# Nanobody mutations at the surface of a TfoX N-terminal domain

The target is a TfoX N-terminal domain-containing protein from Alphaproteobacteria, and the sequence used may represent a single domain of it. The binding site spans strands and loops, combining aromatic and methionine side chains with several arginines and lysines.

Target sequence: MAIDEELSARVRDRLEGLEGLGEKKMFGGLCFLVNGHMVVAVSRRKSGEGSYLFRIGKENADAAKKLGRSEPMVHGGRKMSGFYYVDADDVSDAHFEEWISVAVENAFSLPPKA

Starting nanobody (VHH) sequence: EVQLVESGGGLVQPGGSLTLSCAASGSISRIAFAAWYRQAPGKKRELVAEITSRGSTDYMDSVKGRFTISRDNAKNSVYLQMNSLRAEDTAVYYCAAMTITDDDEPYFHWGQGTLVTVSS

The two are predicted to dock like this:
């Protein structure tokens, strides 16, 4: 139930230098934000499974289809638009970069959260 | 706008049981992730149990088999069933959640805490 420092460091290094970058600890993991908007949350279960939850925005569903190897976040049988789970231990470096780039673009496209 | 309201804390004897409840007010937001934390006097706050949007759960080692986190999406609520309570479970218990608005915007919340005292 501790934050996975390796996965978190990977994301932190990629996001380093972005204006408005923030972090928030949550639920045994770490959430990265830009201007108050979620970009990606990182967690690892005690069973060893690492997971990213990317927020790419509802307008970018086609990017998720193109990338594949993801599952849309669902709640009560409904999709939560623009949120995708990706297996952190199975994603290629190239796909990781594409996921995070889309998620960062989405966060910057939104007006800052007060 | 959204508030997490905890209830169910109290005084209980060792070996006893309590059910903690956490309800999200503000009706238009749904709980996506939730967790229970606890903080004993003079100690750091620690994650006790968590439940994801998929219903997957995880627990700290010392509570496995004794505590069960659950959720009721219709009531927008999260619960912690605590059985076989021990003196070392004495703490203020906090609910934490990520909620999602109808516009798919996530917000993070903490509850005010509810005190659980396990004493003979």
């Amino acid at each position: 139930m501790a934050i996975d420092e390796e996965l978190s460091a990977r994301v932190r290094d990629r996001l380093e230098g972005l204006e408005g970058l923030g972090e928030k600890k949550m639920f045994g993991g770490l959430c990265f934000l830009v201007n108050g908007h979620m970009v990606v949350a990182v967690s690892r279960r005690k069973s060893g499974e690492g997971s990213y939850l990317f927020r790419i925005g509802k307008e970018n569903a086609d990017a998720a289809k193109k990338l594949g190897r993801s599952e849309p976040m669902v709640h009560g049988g409904r999709k939560m638009s623009g949120f995708y789970y990706v297996d952190a231990d199975d994603v290629s470096d190239a796909h990781f970069e594409e996921w995070i780039s889309v998620a960062v673009e989405n966060a910057f496209s939104l007006p800052p959260k007060a | 706008e959204v508030q997490l309201v905890e209830s169910g804390g109290g005084l209980v004897q060792p070996g006893g049981s309590l059910t903690l409840s956490c309800a999200a007010s503000g009706s238009i937001s749904r709980i996506a992730f939730a967790a229970w934390y606890r903080q004993a006097p003079g100690k750091k706050r620690e994650l006790v149990a968590e439940i994801t949007s998929r219903g997957s759960t995880d627990y700290m080692d010392s509570v496995k088999g004794r505590f069960t986190i659950s959720r009721d999406n219709a009531k927008n609520s999260v619960y912690l069933q605590m059985n076989s309570l021990r003196a070392e479970d004495t703490a203020v218990y906090y609910c934490a959640a990520m909620t999602i608005t109808d516009d798919d915007e996530p917000y993070f919340h903490w509850g005010q805490g509810t005190l659980v005292t396990v004493s003979s």

All structures and outcomes described here are computed, with each predicted complex assessed at its interface, and none is measured. Each variant is made from, and compared with, the best design so far, called the parent sequence. Mutations are always in the binder, and numbering runs sequentially along each chain rather than following an antibody scheme.

## 1. Ile100→Met

Ile100 in CDR3 rests against target Met73, Met80 and Phe83. With methionine here, predicted affinity is about the same, and the parent sequence is kept. Met100 still reaches target Met80 and Phe83 but not Met73, suggesting that this hydrophobic patch accepts another nonpolar side chain of similar size.

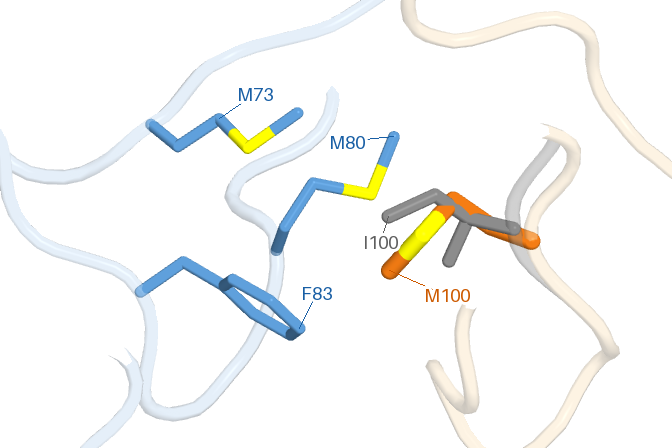
Ile100→Met, with the old side chain in gray, the new one in orange, and target Met73, Met80 and Phe83 in blue. Here and below, any dashes link polar atoms that lie close in one sampled model; a bond that most other predictions lack is treated as absent in the text.

## 2. Ser56→Thr

Ser56 in CDR2 forms a hydrogen bond with target Arg45. The mutation brings no clear predicted gain or loss and is not retained. Threonine lies against the same arginine without the hydrogen bond, so one modest interaction may simply replace another.

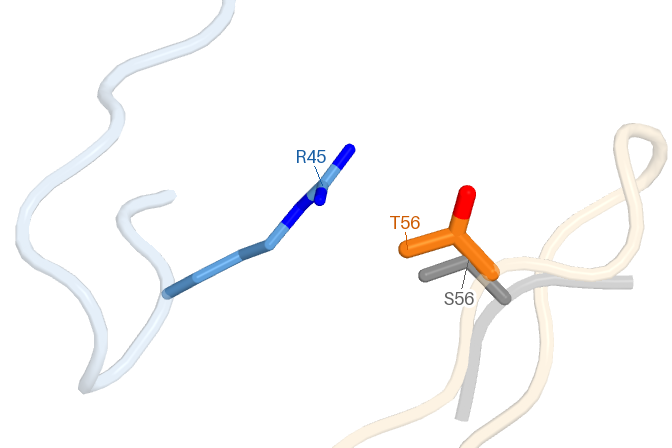
Ser56→Thr beside target Arg45.

## 3. Arg30→Lys

Arg30 in CDR1 contacts target His75 and sits near the like charge of target Arg78. Predicted affinity is essentially unchanged, and the parent sequence stands. Lysine keeps the histidine contact and is no longer close to the arginine, while binder Ser53 loses its hydrogen bond to target Tyr85. One long, positive side chain appears to serve much like the other.

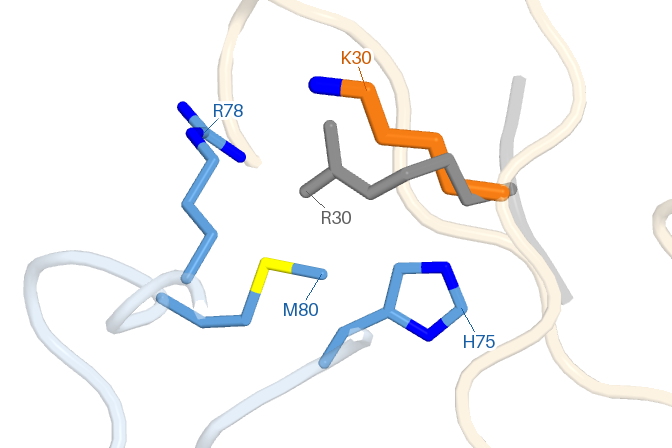
Arg30→Lys with target His75, Arg78 and Met80.

## 4. Met98→Ala

Met98 in CDR3 lies against Phe27, in a target loop. The alanine variant is a far poorer predicted binder and is discarded. It cannot be placed reliably on the target, so its contacts are unknown. Removing most of the side chain plausibly leaves a gap in the hydrophobic part of the interface.

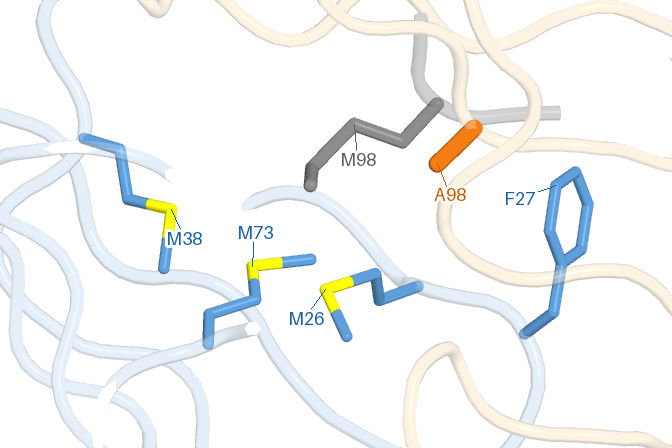
Met98→Ala with target Met26, Phe27, Met38 and Met73.

## 5. Arg30→Ser

Arg30, touching target His75 and close to target Arg78, is now replaced by a small, neutral residue. The result is a predicted gain, and this variant becomes the parent sequence.

Ser30 hydrogen-bonds to target His75 and the backbone of target Gly76. The binder also shifts, forming a salt bridge between its Glu50 and target Arg45. Since lysine avoids the close charge pairing without benefit, the fit of a short hydrogen-bonding side chain is a likelier explanation than relief of repulsion alone.

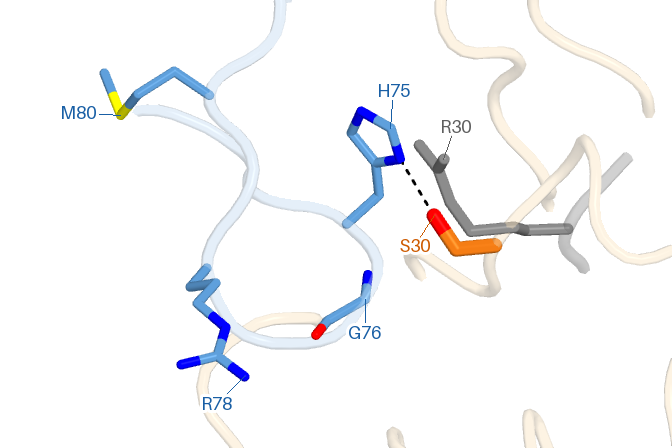
Arg30→Ser with target His75, Gly76, Arg78 and Met80.

## 6. Arg54→Ala

Arg54 in CDR2 makes a salt bridge with target Glu71 and contacts target Val74. Predicted affinity is lower with alanine, so arginine stays. Ala54 only grazes the valine, and the binder settles in a different position. Loss of the salt bridge is the likely cause, although the rearrangement may contribute.

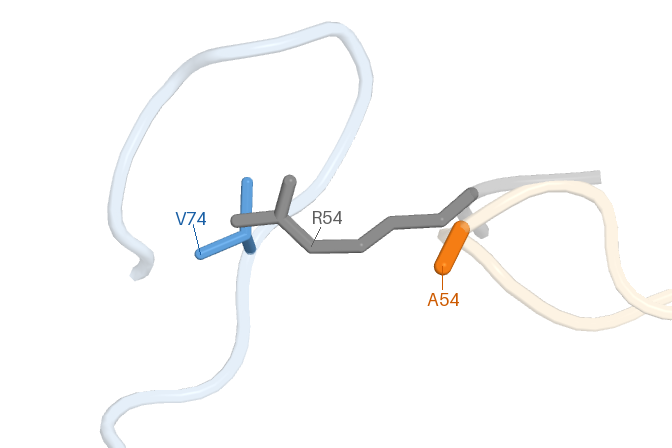
Arg54→Ala near target Val74, with the previous binder superimposed on the new pose.

## 7. Ile31→Tyr

Ile31 in CDR1 makes only glancing contact with target His75 and Gly76. Tyrosine produces a large predicted loss and is not kept. No dependable model of the complex emerges, and the sparse original contacts do not explain the effect. Isoleucine may support the shape of CDR1 in a way that a bulky aromatic ring cannot.

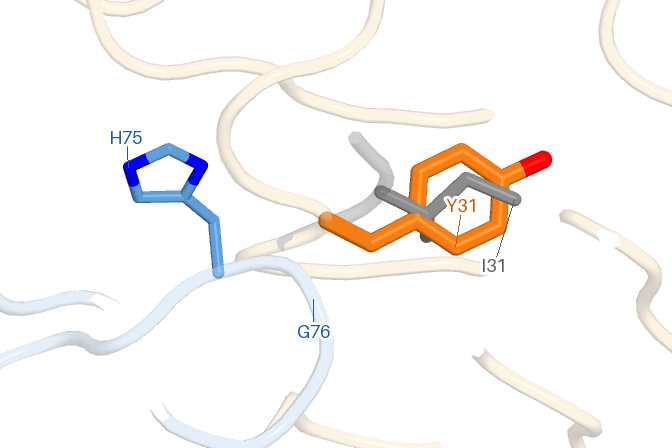
Ile31→Tyr near target His75 and Gly76, with the variant superimposed on the earlier design's pose.

## 8. Glu50→Asp/Thr99→Val

Glu50 in CDR2 forms a salt bridge with target Arg45, whereas Thr99 in CDR3 has no consistent contact with the target. The double variant is a better predicted binder, and both mutations pass into the parent sequence.

Asp50 keeps the salt bridge and adds contact with target Met1, while Val99 still has no stable partner. Nearby, binder Ser53 gains a hydrogen bond to target Tyr85, and the backbone of binder Ser56 gains one to target Arg45. The shorter acid may let CDR2 sit more snugly, or valine may steady CDR3, but neither mutation is tested alone.

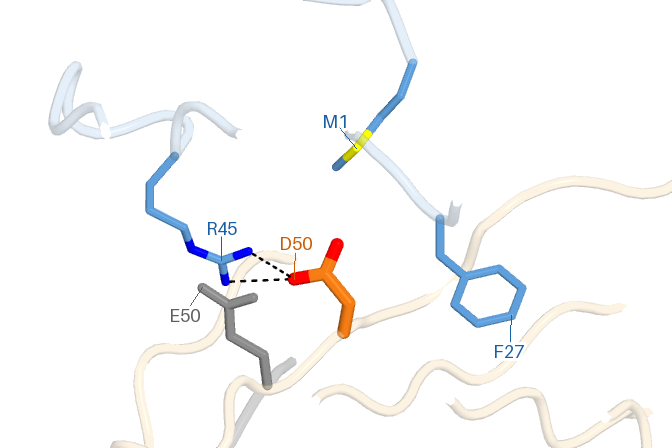
Glu50→Asp with target Met1, Phe27 and Arg45.

## 9. Ile31→Gln

In the current parent sequence, Ile31 has no persistent contact with the target. Predicted affinity is much lower with glutamine, and the variant is dropped. Gln31 makes no lasting contact either, while binder Asp104 loses its interactions with target Gly82 and Phe83. Together with the tyrosine result, this suggests an indirect role for isoleucine, perhaps in packing within the nanobody.

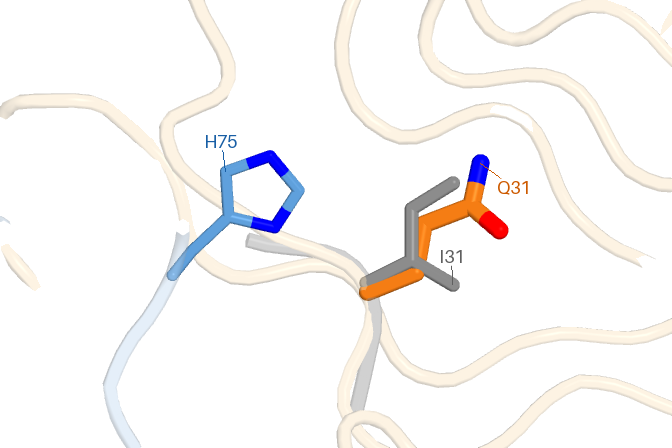
Ile31→Gln near target His75.

## 10. Ile100→Phe/Pro106→Asp

Both CDR3 residues touch target Phe83, and Pro106 also touches target Met38. The pair of mutations gives a large predicted loss and is not carried forward. The bound arrangement is too uncertain to assign contacts. Aspartate would remove proline's backbone constraint and bring charge to a nonpolar patch, while phenylalanine could crowd that patch; either or both may be responsible.

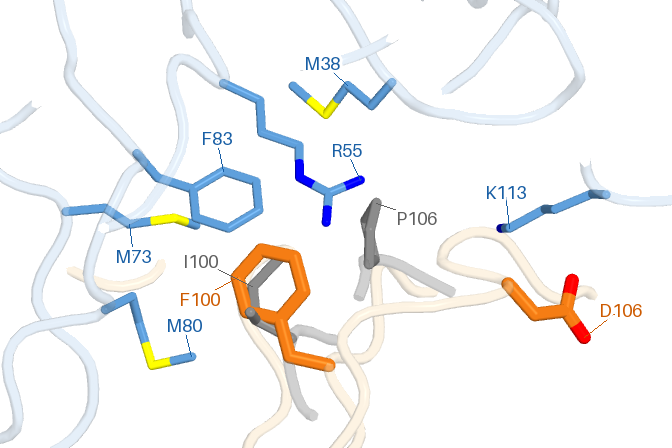
Ile100→Phe/Pro106→Asp with target Met38, Arg55, Met73, Met80, Phe83 and Lys113.

## 11. Ser30→Arg

Ser30, which now rests against target His75, reverts to the starting residue. This variant is a poorer predicted binder, so serine remains. Arg30 touches the histidine and hydrogen-bonds to the backbone of target Met73, but binder Asp104 loses its bond to the backbone of target Gly82. As in variant 5, the smaller residue seems to suit this target loop better.

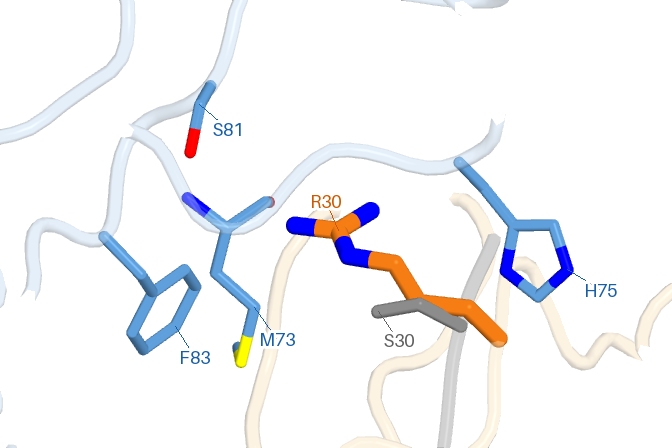
Ser30→Arg with target Met73, His75, Ser81 and Phe83.

## 12. Phe33→Trp/Glu105→Pro

Phe33 in CDR1 contacts target Phe27, and Glu105 in CDR3 forms salt bridges with target Arg55 and Lys113. Predicted affinity is far lower, and neither mutation is kept. The prediction yields no trustworthy binding geometry. Proline cannot make those salt bridges, and tryptophan may be too large for the aromatic contact, but their effects cannot be separated.

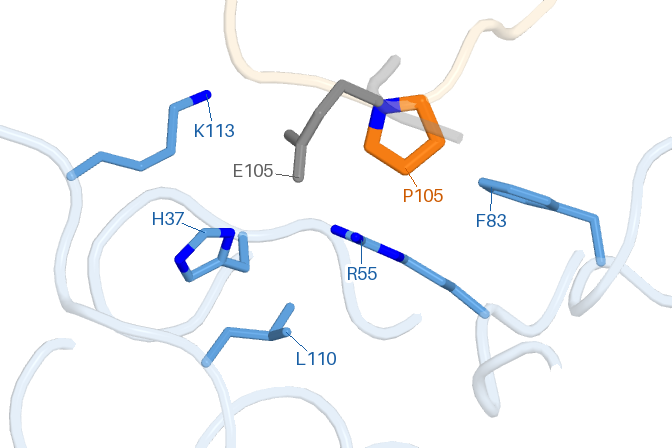
Glu105→Pro with target His37, Arg55, Phe83, Leu110 and Lys113.

## 13. Thr52→Asp

Thr52 in CDR2 just brushes target Arg45. Aspartate brings a predicted gain and joins the parent sequence. Asp52 forms a salt bridge with that arginine, while binder Asp50 and Asp58 gain hydrogen bonds to the backbone of target Met1. The benefit probably comes from adding a negative charge beside an arginine, whose broad guanidinium group can engage several carboxylates.

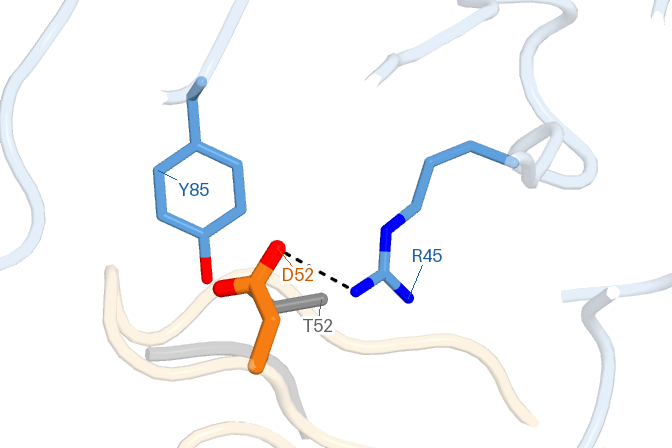
Thr52→Asp with target Arg45 and Tyr85.

## 14. Ile100→Val/His109→Ile

In CDR3, Ile100 now lies against target His75 and Phe83, and His109 makes marginal contact with target Phe27. The variant is a comparable predicted binder and is not adopted. Val100 preserves both contacts and adds target Met73, while Ile109 has no regular partner. This agrees with the apparent tolerance of position 100 for moderately sized nonpolar residues.

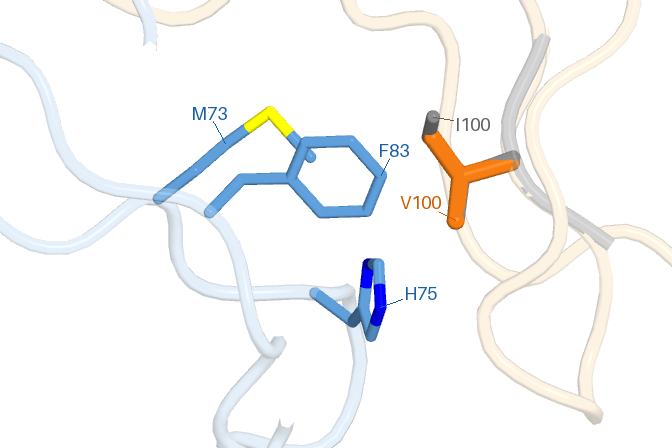
Ile100→Val with target Met73, His75 and Phe83.

## 15. Tyr59→Val

Tyr59 in CDR2 hydrogen-bonds through its backbone to target Lys46. Predicted affinity stays about level, leaving the parent sequence unchanged. Val59 makes the same bond, which likely explains why the aromatic ring is dispensable.

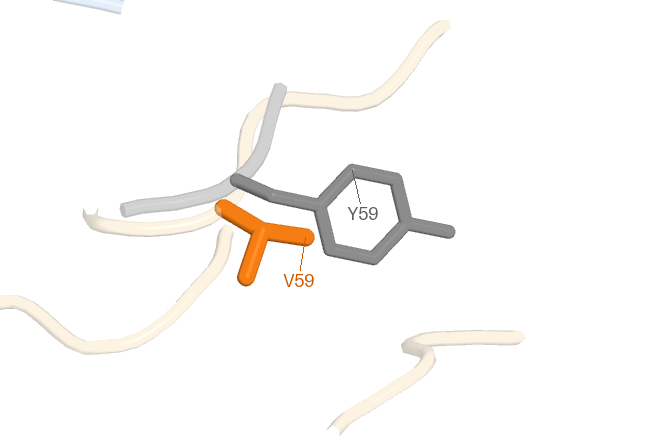
Tyr59→Val, with no target residue near enough to be drawn.

## 16. Asp52→Lys/Thr57→Leu

In CDR2, Asp52 forms a salt bridge with target Arg45, which Thr57 scarcely reaches. The double variant is a much poorer predicted binder and is set aside.

Lys52 finds a salt bridge with target Glu49 and touches target Tyr85, but it also places a positive charge against target Arg45. Leu57 remains peripheral. Charge reversal is the likelier cause, given variant 13, although a contribution from leucine cannot be excluded.

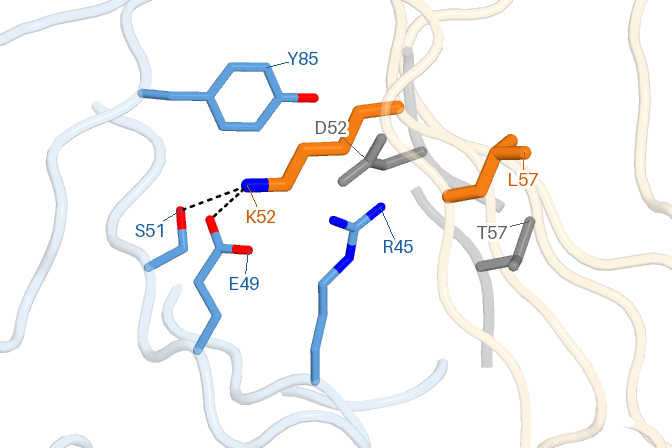
Asp52→Lys/Thr57→Leu with target Arg45, Glu49, Ser51 and Tyr85.

## 17. Asp58→Asn

Asp58 in CDR2 makes a salt bridge with target Arg45 and hydrogen bonds to the backbones of target Met1 and Lys46. The neutral amide causes a predicted loss, so aspartate is retained. Of these bonds, Asn58 keeps only the one to Lys46, and binder Asp50 also loses its salt bridge with target Arg45. Because asparagine is nearly the same size as aspartate, charge is probably what matters.

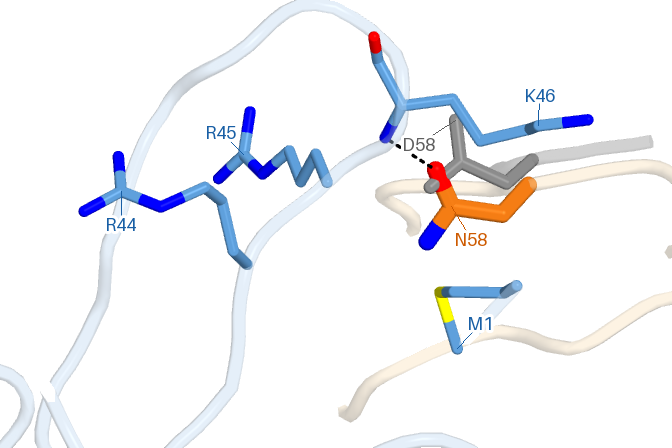
Asp58→Asn with target Met1, Arg44, Arg45 and Lys46.

## 18. Ser29→Pro/Ser53→Gly

Ser29 in CDR1 touches target His75 and shares a backbone-to-backbone hydrogen bond with target Gly76. Ser53 in CDR2 contacts target Met73 and hydrogen-bonds to target Tyr85. Predicted affinity is lower with the two mutations, and the parent sequence is kept.

Pro29, which has no backbone amide hydrogen to donate, makes no sustained contact. Gly53 bonds to target Tyr85 through its backbone, and binder Arg54 loses its salt bridge with target Glu71. Changes in either loop could account for the result.

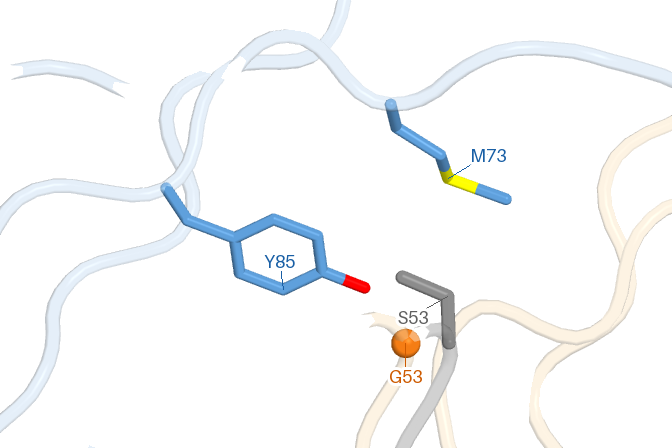
Ser53→Gly with target Met73 and Tyr85.

## Final design and interface preferences

The best design overall is variant 13, which carries Arg30→Ser/Glu50→Asp/Thr52→Asp/Thr99→Val. It is a far better predicted binder than the starting nanobody, and its interface is modelled with confidence.

Final sequence: EVQLVESGGGLVQPGGSLTLSCAASGSISSIAFAAWYRQAPGKKRELVADIDSRGSTDYMDSVKGRFTISRDNAKNSVYLQMNSLRAEDTAVYYCAAMVITDDDEPYFHWGQGTLVTVSS

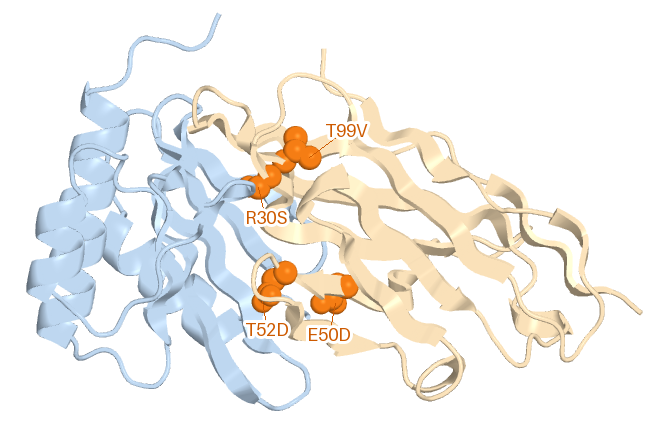
The whole final complex, with the target in pale blue, the binder in pale orange and the side chains that differ from the start as orange spheres.

The predictions favor an acidic CDR2 facing target Arg45, with binder Asp50, Asp52 and Asp58 all forming salt bridges to it. Single mutations support the charges at positions 52 and 58, whereas Asp50 is tested only together with Val99. Binder position 54 favors arginine over alanine, probably because it faces target Glu71. In CDR1, a small polar residue at position 30 suits the target loop around His75, and isoleucine is preferred at position 31 despite making little direct contact.

The nonpolar part of the site is matched by hydrophobic side chains. Binder Phe33, Tyr37, Phe108 and Trp110 gather around target Phe27, while binder Met98, Ile100 and Pro106 together cover target Met38 and Phe83. Position 98 appears to need more bulk than alanine offers, but position 100 accepts isoleucine, methionine or valine. Positions 56 and 59 also allow some variation.

The predictions argue against removing or reversing the negative charges near target Arg45, placing a long basic residue at binder position 30, truncating binder Arg54 or Met98, and replacing binder Ile31 with tyrosine or glutamine. They also favor keeping binder Ser29, Phe33, Ser53, Glu105 and Pro106, although that evidence comes only from paired mutations.